# Nanobody mutations against a nuclear transport factor 2 family protein

The target was a nuclear transport factor 2 family protein from Chromatiaceae. Its site combined an aromatic-rich hydrophobic patch, formed by helix and strand residues, with neighboring loops and charged side chains.

Target sequence: MTARSLFIGTALTLVCASALAAPEPAAEVRELFSAHEQALNGHDLKGLMALYVPGDKTVVMGTTPGERWVGGEQIADAYQHFFADFDPGTIKRDCPWVLSDASGDIGWINATCEYQDSLKGVARTYALNVSAVLRKLDGAWKLQAMHFSNPTAP

Starting nanobody (VHH): QVQLVETGGGLVQPGGSLRLSCTASGYDIKYYTMNWVRQAPGKGLEWLSGISGYDGYTYYVDSVKGRFTISRDNAKNTLYLQMNSLQPDDTAVYFCARGSPFVSFYGFFPYWGQGTQVTVSS

Folding the sequences together gives this model.
Amino acid sequence: MTARSLFIGTALTLVCASALAAPEPAAEVRELFSAHEQALNGHDLKGLMALYVPGDKTVVMGTTPGERWVGGEQIADAYQHFFADFDPGTIKRDCPWVLSDASGDIGWINATCEYQDSLKGVARTYALNVSAVLRKLDGAWKLQAMHFSNPTAP
Amino acid sequence: QVQLVETGGGLVQPGGSLRLSCTASGYDIKYYTMNWVRQAPGKGLEWLSGISGYDGYTYYVDSVKGRFTISRDNAKNTLYLQMNSLQPDDTAVYFCARGSPFVSFYGFFPYWGQGTQVTVSS
Repeated sequence: MTARSLFIGTALTLVCASALAAPEPAAEVRELFSAHEQALNGHDLKGLMALYVPGDKTVVMGTTPGERWVGGEQIADAYQHFFADFDPGTIKRDCPWVLSDASGDIGWINATCEYQDSLKGVARTYALNVSAVLRKLDGAWKLQAMHFSNPTAP
Repeated sequence: QVQLVETGGGLVQPGGSLRLSCTASGYDIKYYTMNWVRQAPGKGLEWLSGISGYDGYTYYVDSVKGRFTISRDNAKNTLYLQMNSLQPDDTAVYFCARGSPFVSFYGFFPYWGQGTQVTVSS
């Protein structure tokens, strides 16, 4: 009679789902990559810069030889000037190939992406290879380095 | 309203020199990659040279290295191409073009000038 209680409480199973609940680090890195595009698309400079590691060792490199921006001030300025070339909300990005992973607090992602956007009704189309290195800081993934290149035709 | 206007083209003898200018309005060239592109008779567009925004890093296609020099005057919002040792194969319409940060690709730019004719007579 006595064994009641034990109940149950046994908690059940609740415990059991646990192993499946943790998001994969690779998926978390891809989520940051999506958040970056959303902030970029919306001209959300503050939200975009919040995705970058603060400090003077954070870098973004563009598609031309002299395009390298180091630290939050330079990176923010580059994005602000990029915003002049498309209207907010007009980016459509499709990345048919994406590979991401992480080891400890270091993550990386590589993607081949195709873009459309428009400025004052005039559309443009372009393609980029995107590579990035991320660090997990205070429980959040942030961009340490990001590099854009143009795919080269044979 | 971005505008780019090239000047300085003309007729020159082989071995001669010309300096092209491209005056920009509607934006500040200091913050963008600026480019020179040419189109020879019966040919497609050929990218020649670029100068990056901010620190002004310059780069060239091999066929013009050592003969052509890209430069800018940010205070005048003007891009230059100094062309030396001109040859008949340099005969073309020369365009300046503005790239976009991050996303410039060879042969496509959102803004172009009208072009200026350079003719090198043999």

All structures and effects came from computer predictions of the interface, not from measurement. Numbering is sequential along each chain. Mutated residues are the binder's, and their contact partners are the target's. Each step was compared with the current lead, and its mutations were kept only where stated.

## Step 1: Y31H, V103I

Y31 in CDR1 lay against target H81, and V103 in CDR3 against F82 and Y126. The mutant ranked higher and became the current lead. H31 added a hydrogen bond to D77, while the longer I103 also reached L128. Either gain could have helped.

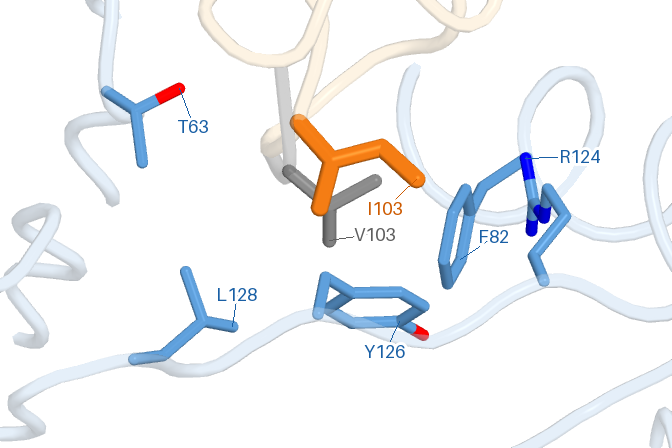
V103I is shown with the old side chain gray, the new one orange, and target residues including F82, Y126 and L128 blue. Dashes in these pictures mark polar contacts in a single prediction; the text goes by what most predictions agree on, which may be fewer bonds.

## Step 2: G53P, D55E, P101V, Y106P

In CDR2, D55 formed a salt bridge with R68; in CDR3, P101 touched W69, H81 and F82. G53 and Y106 had no steady partners. Predicted binding was stronger, and all four mutations were kept. V101 added A78, P53 met W69, E55 retained the bridge and P106 stayed free. Fuller hydrophobic packing may have contributed.

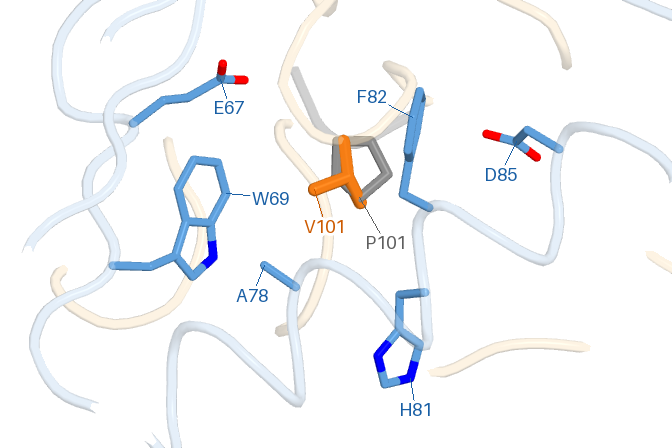
P101V beside target W69, A78, H81 and F82.

## Step 3: Y32A, P53I, E55N, I103F

Y32 in CDR1 packed against H81 and hydrogen-bonded to its backbone. P53 touched W69, E55 paired with R68, and I103 contacted F82, Y126 and L128. The combination ranked far lower. F103 reached further and I53 kept W69, but A32 lost H81 and N55 lost the salt bridge, which may have outweighed the added packing.

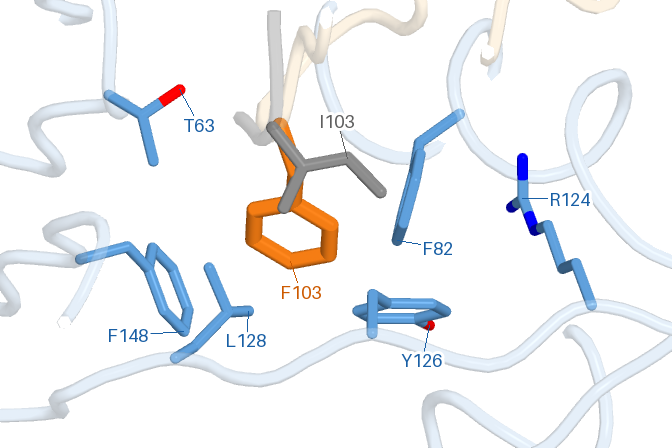
I103F among target F82, Y126, L128 and F148.

## Step 4: Y32W, T33E, R98G, F108L

Y32 held H81, T33 hydrogen-bonded to E67, R98 paired with D85, and F108 rested on R124 and Y126. Predicted binding was far weaker, with no reliable placement of the nanobody. Adding an acid near E67 while removing D85's positive partner plausibly made the charges incompatible.

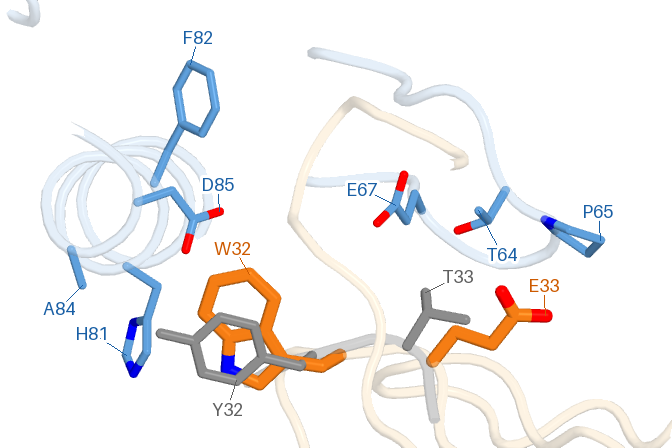
Y32W and T33E near target E67 and H81.

## Step 5: F108L, P110R

In CDR3, F108 lay on R124 and Y126, while P110 only grazed D85. This pair was computed to be favorable and joined the current lead. L108 kept the same partners. R110 formed a salt bridge with D117, hydrogen-bonded to the D85 and V122 backbones, and packed against D85, L119 and R124. These gains probably offset its closeness to positively charged R124.

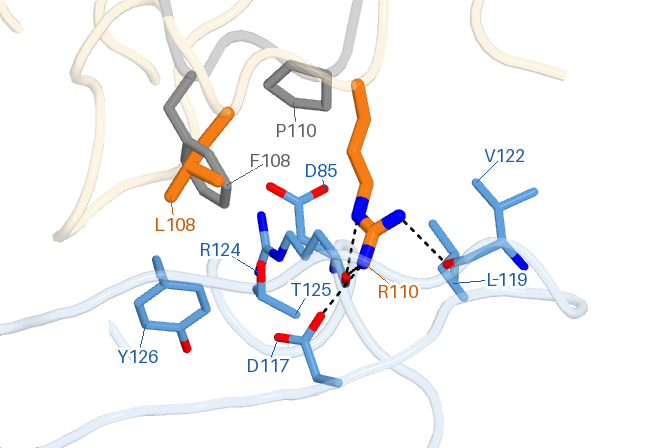
P110R and F108L with target D85, D117, R124 and Y126.

## Step 6: H31Y, R110S

H31 hydrogen-bonded to D77, and R110 engaged the region around D117. Predicted binding was about unchanged, and the current lead stayed. Y31 kept only H81 and S110 had no steady contact. New contacts from binder S100 and Y111 to D85 may have compensated.

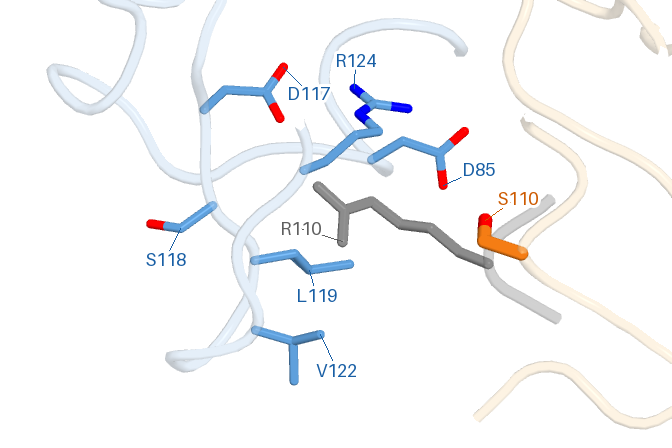
R110S near target D85, D117 and R124.

## Step 7: H31Y, V101S, I103F, L108A

H31 bonded to D77, V101 and I103 flanked target F82, and L108 lay on R124 and Y126. The variant ranked lower. Y31 lost the D77 bond, S101 bonded to the A78 and F82 backbones, F103 added T63 and R124, and A108 made only a backbone bond to R124. Reduced hydrophobic coverage at 101 and 108 was a possible cost.

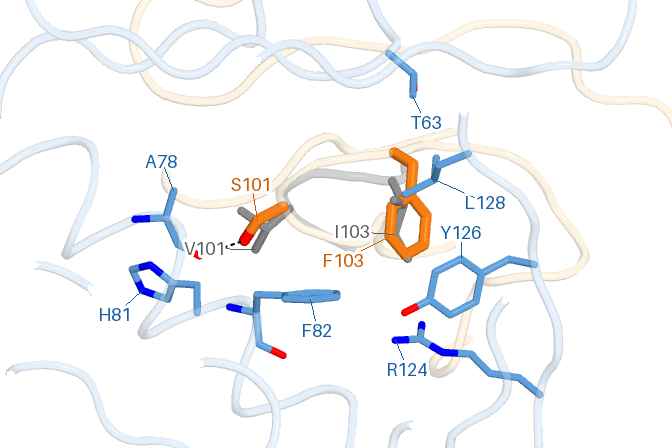
I103F and V101S around target A78, F82 and Y126.

## Step 8: S52Y, S100D, V101L, S104P

S52 in CDR2 touched G66, and V101 sat on the hydrophobic patch. S100 hydrogen-bonded to D85 and R124, and S104 to T63 and E67. The set was computed to be highly unfavorable, and its binding geometry was uncertain. Aspartate may have repelled D85, and proline cannot donate a hydrogen bond.

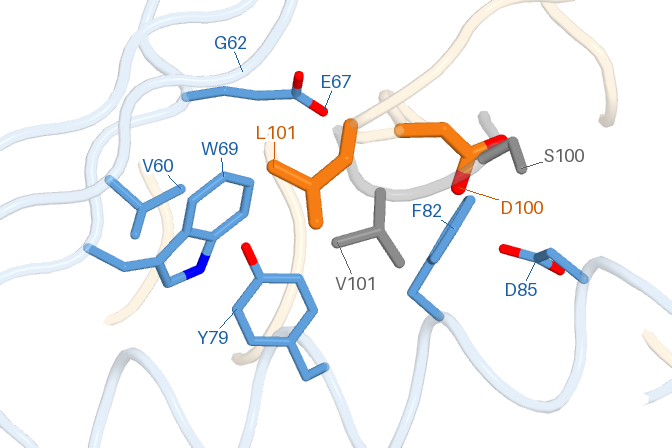
V101L and S100D with target W69, F82 and D85.

## Step 9: F105I, L108Y

In CDR3, F105 contacted T63 and N150, and L108 contacted R124 and Y126. Predicted binding weakened. I105 kept its partners, while Y108 exchanged R124 for T125. Such modest changes did not clearly explain the decline.

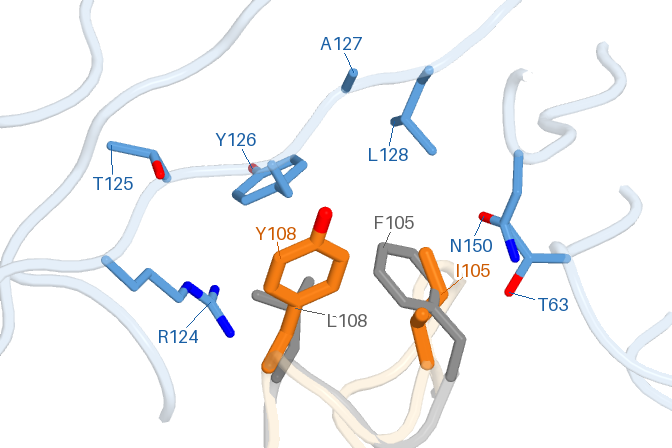
F105I and L108Y near target T63, Y126 and N150.

## Step 10: H31T, R110N

H31 engaged D77 and H81, and R110 bridged to D117. The design ranked far lower. T31 kept those partners and added W69 and A78, but N110 merely brushed D85 and R124. Since step 6 tolerated losing the arginine, rearrangement around CDR1 may also have mattered.

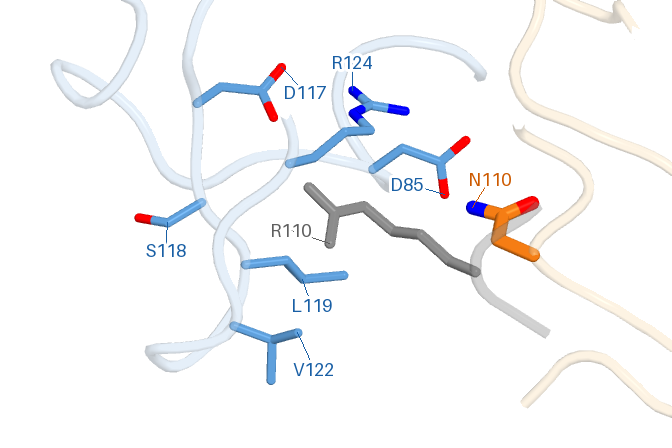
R110N beside target D85, D117 and R124.

## Step 11: H31Y, P53I

H31 bonded to D77, while P53 by now only skimmed E67 and W69. Predicted binding was much weaker. Y31 lost the D77 bond, I53 hardly met W69, and binder T33, F102 and S104 lost hydrogen bonds to the target loop. Proline may have been supporting the shape of CDR2, though it was never changed alone.

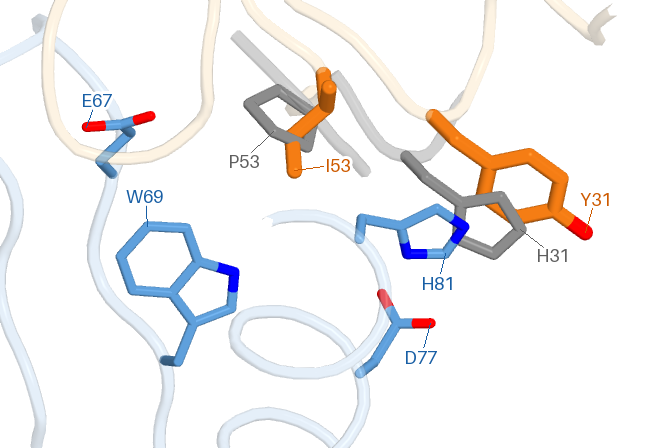
H31Y and P53I with target W69, D77 and H81.

## Step 12: F105N, L108W

F105 rested against T63 and N150, and L108 against R124 and Y126. These mutations were computed to be unfavorable. N105 kept only N150, while W108 left R124 and spread toward A127 and N150. Binder F102 lost a backbone bond to T63 and I103 lost L128, suggesting that CDR3 sat less snugly.

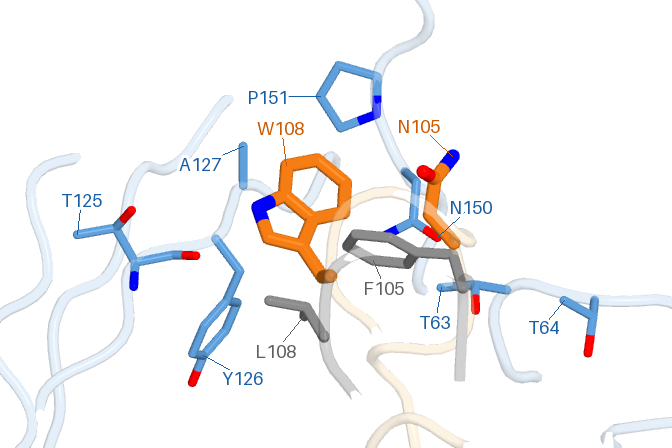
F105N and L108W among target T63, Y126, A127 and N150.

## Step 13: V101F, S104N, P106W, R110H

V101 touched W69, A78, H81 and F82, S104 bonded to T63 and E67, P106 was free, and R110 paired with D117. The result ranked far below the current lead. F101 took over binder F102's partners, apparently displacing it. N104 contacted T63, T64 and N150, W106 stayed free, and H110 lacked the salt bridge.

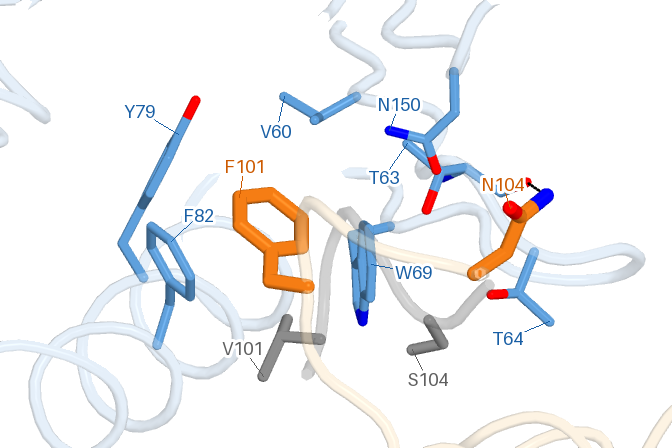
V101F and S104N with target V60, T63, Y79 and F82.

## Step 14: Y32K, F102N

Y32 held H81, while F102 nestled among V60, W69, A78, Y79, F82 and F148. Predicted binding was far weaker, and no dependable complex emerged. A small polar asparagine probably could not fill this hydrophobic pocket, although losing Y32 may also have hurt.

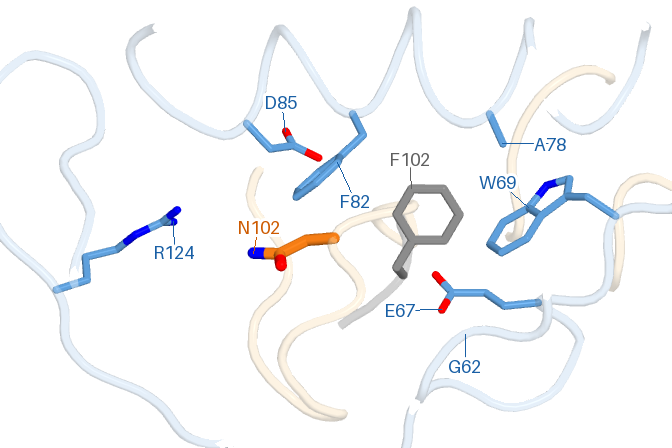
F102N near target W69, A78 and F82.

## Step 15: F102Y, R110D

F102 occupied that pocket, and R110 contacted acidic D85 and D117. The pair was computed to be very unfavorable, leaving the nanobody's position unresolved. Burying a hydroxyl, placing an acid beside other acids, or both could have been responsible.

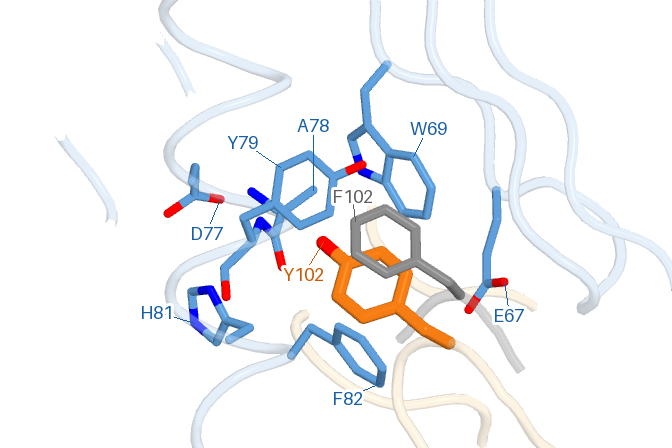
F102Y with target W69, Y79 and F82.

## Step 16: S52R, S100Y

S52 sat against G66, and S100 bonded to D85 and R124. This variant ranked much lower. R52 touched P65 and G66, while Y100 lay on D85 without the serine's hydrogen bonds. The nanobody shifted and its H31 lost D77 and H81, suggesting too little room for the larger side chains.

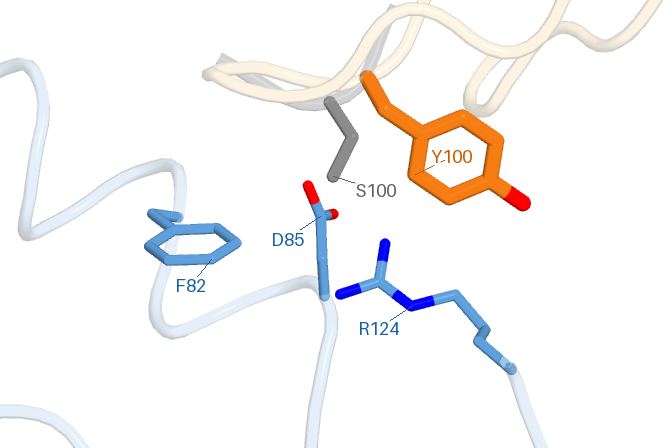
S100Y beside target F82, D85 and R124.

## Step 17: S52L, L108Q

S52 contacted G66, and L108 contacted R124 and Y126. Predicted binding weakened sharply. L52 met E67 instead, and Q108 made hydrogen bonds with R124 and T125. Binder Y57 and Y59 lost packing along T64 to G66, so leucine may have pushed CDR2 off that loop.

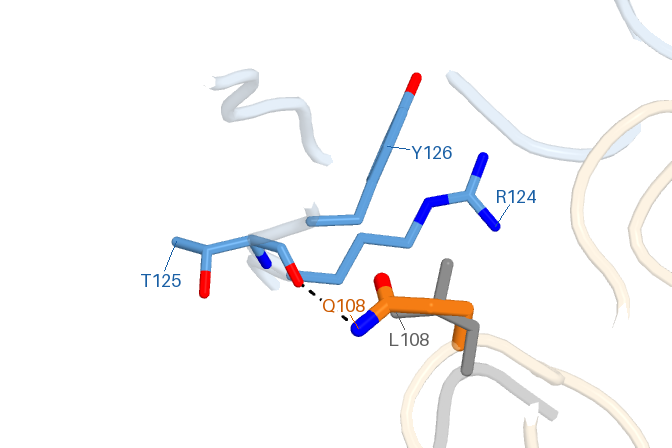
L108Q with target R124, T125 and Y126.

## Step 18: Y57W, S100K

Y57 in CDR2 covered P65 and G66, and S100 bonded to D85 and R124. The mutations were computed to be strongly unfavorable. W57 kept only G66. K100 bridged to D117 but lay near positive R124, and binder R110 lost its D85 contacts, suggesting crowding among like charges.

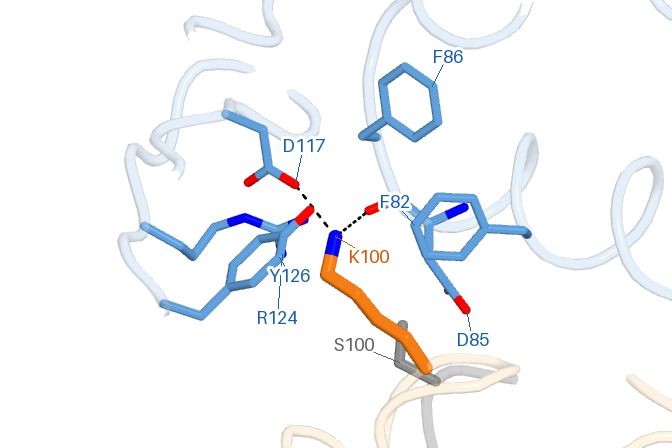
S100K among target D85, D117 and R124.

## The final design and what the target wants

The step 5 design was the best overall and ranked far higher than the start, with a confidently predicted interface. It carried Y31H, G53P, D55E, P101V, V103I, Y106P, F108L and P110R.

Final sequence: QVQLVETGGGLVQPGGSLRLSCTASGYDIKHYTMNWVRQAPGKGLEWLSGISPYEGYTYYVDSVKGRFTISRDNAKNTLYLQMNSLQPDDTAVYFCARGSVFISFPGLFRYWGQGTQVTVSS

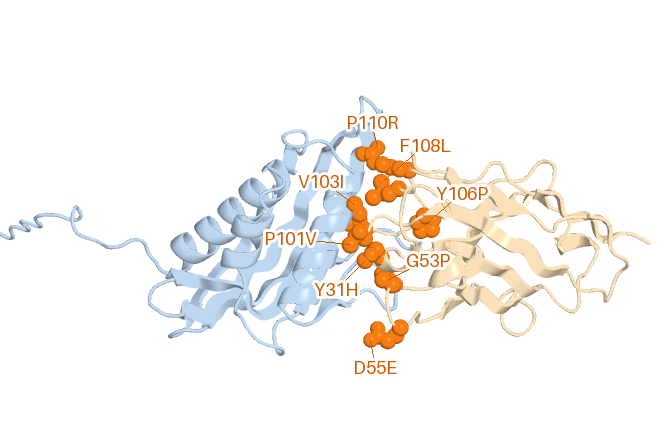
The final complex, with the target pale blue, the binder pale orange and side chains that differ from the start as orange spheres.

Because mutations always came in groups, individual preferences remained inferences. The predictions favored a hydrophobic CDR3, with binder F102 in the aromatic pocket, medium aliphatic residues at 101 and 103, and F105 and L108 alongside. Around this core they favored H31 and Y32 at the target's D77/H81 helix, T33 and S104 bonding to target E67, and Y57 and Y59 on the adjoining loop. Binder R98 and R110 suited target D85 and D117, although R110 was dispensable in one combination.

The predictions also favored keeping small serines at binder 52 and 100 and proline at 53. They argued against polar replacements at 102, aromatic bulk at 101, losing Y32, and new acids facing target E67, D85 or D117. Extra contacts often came with weaker predicted binding when existing ones were displaced.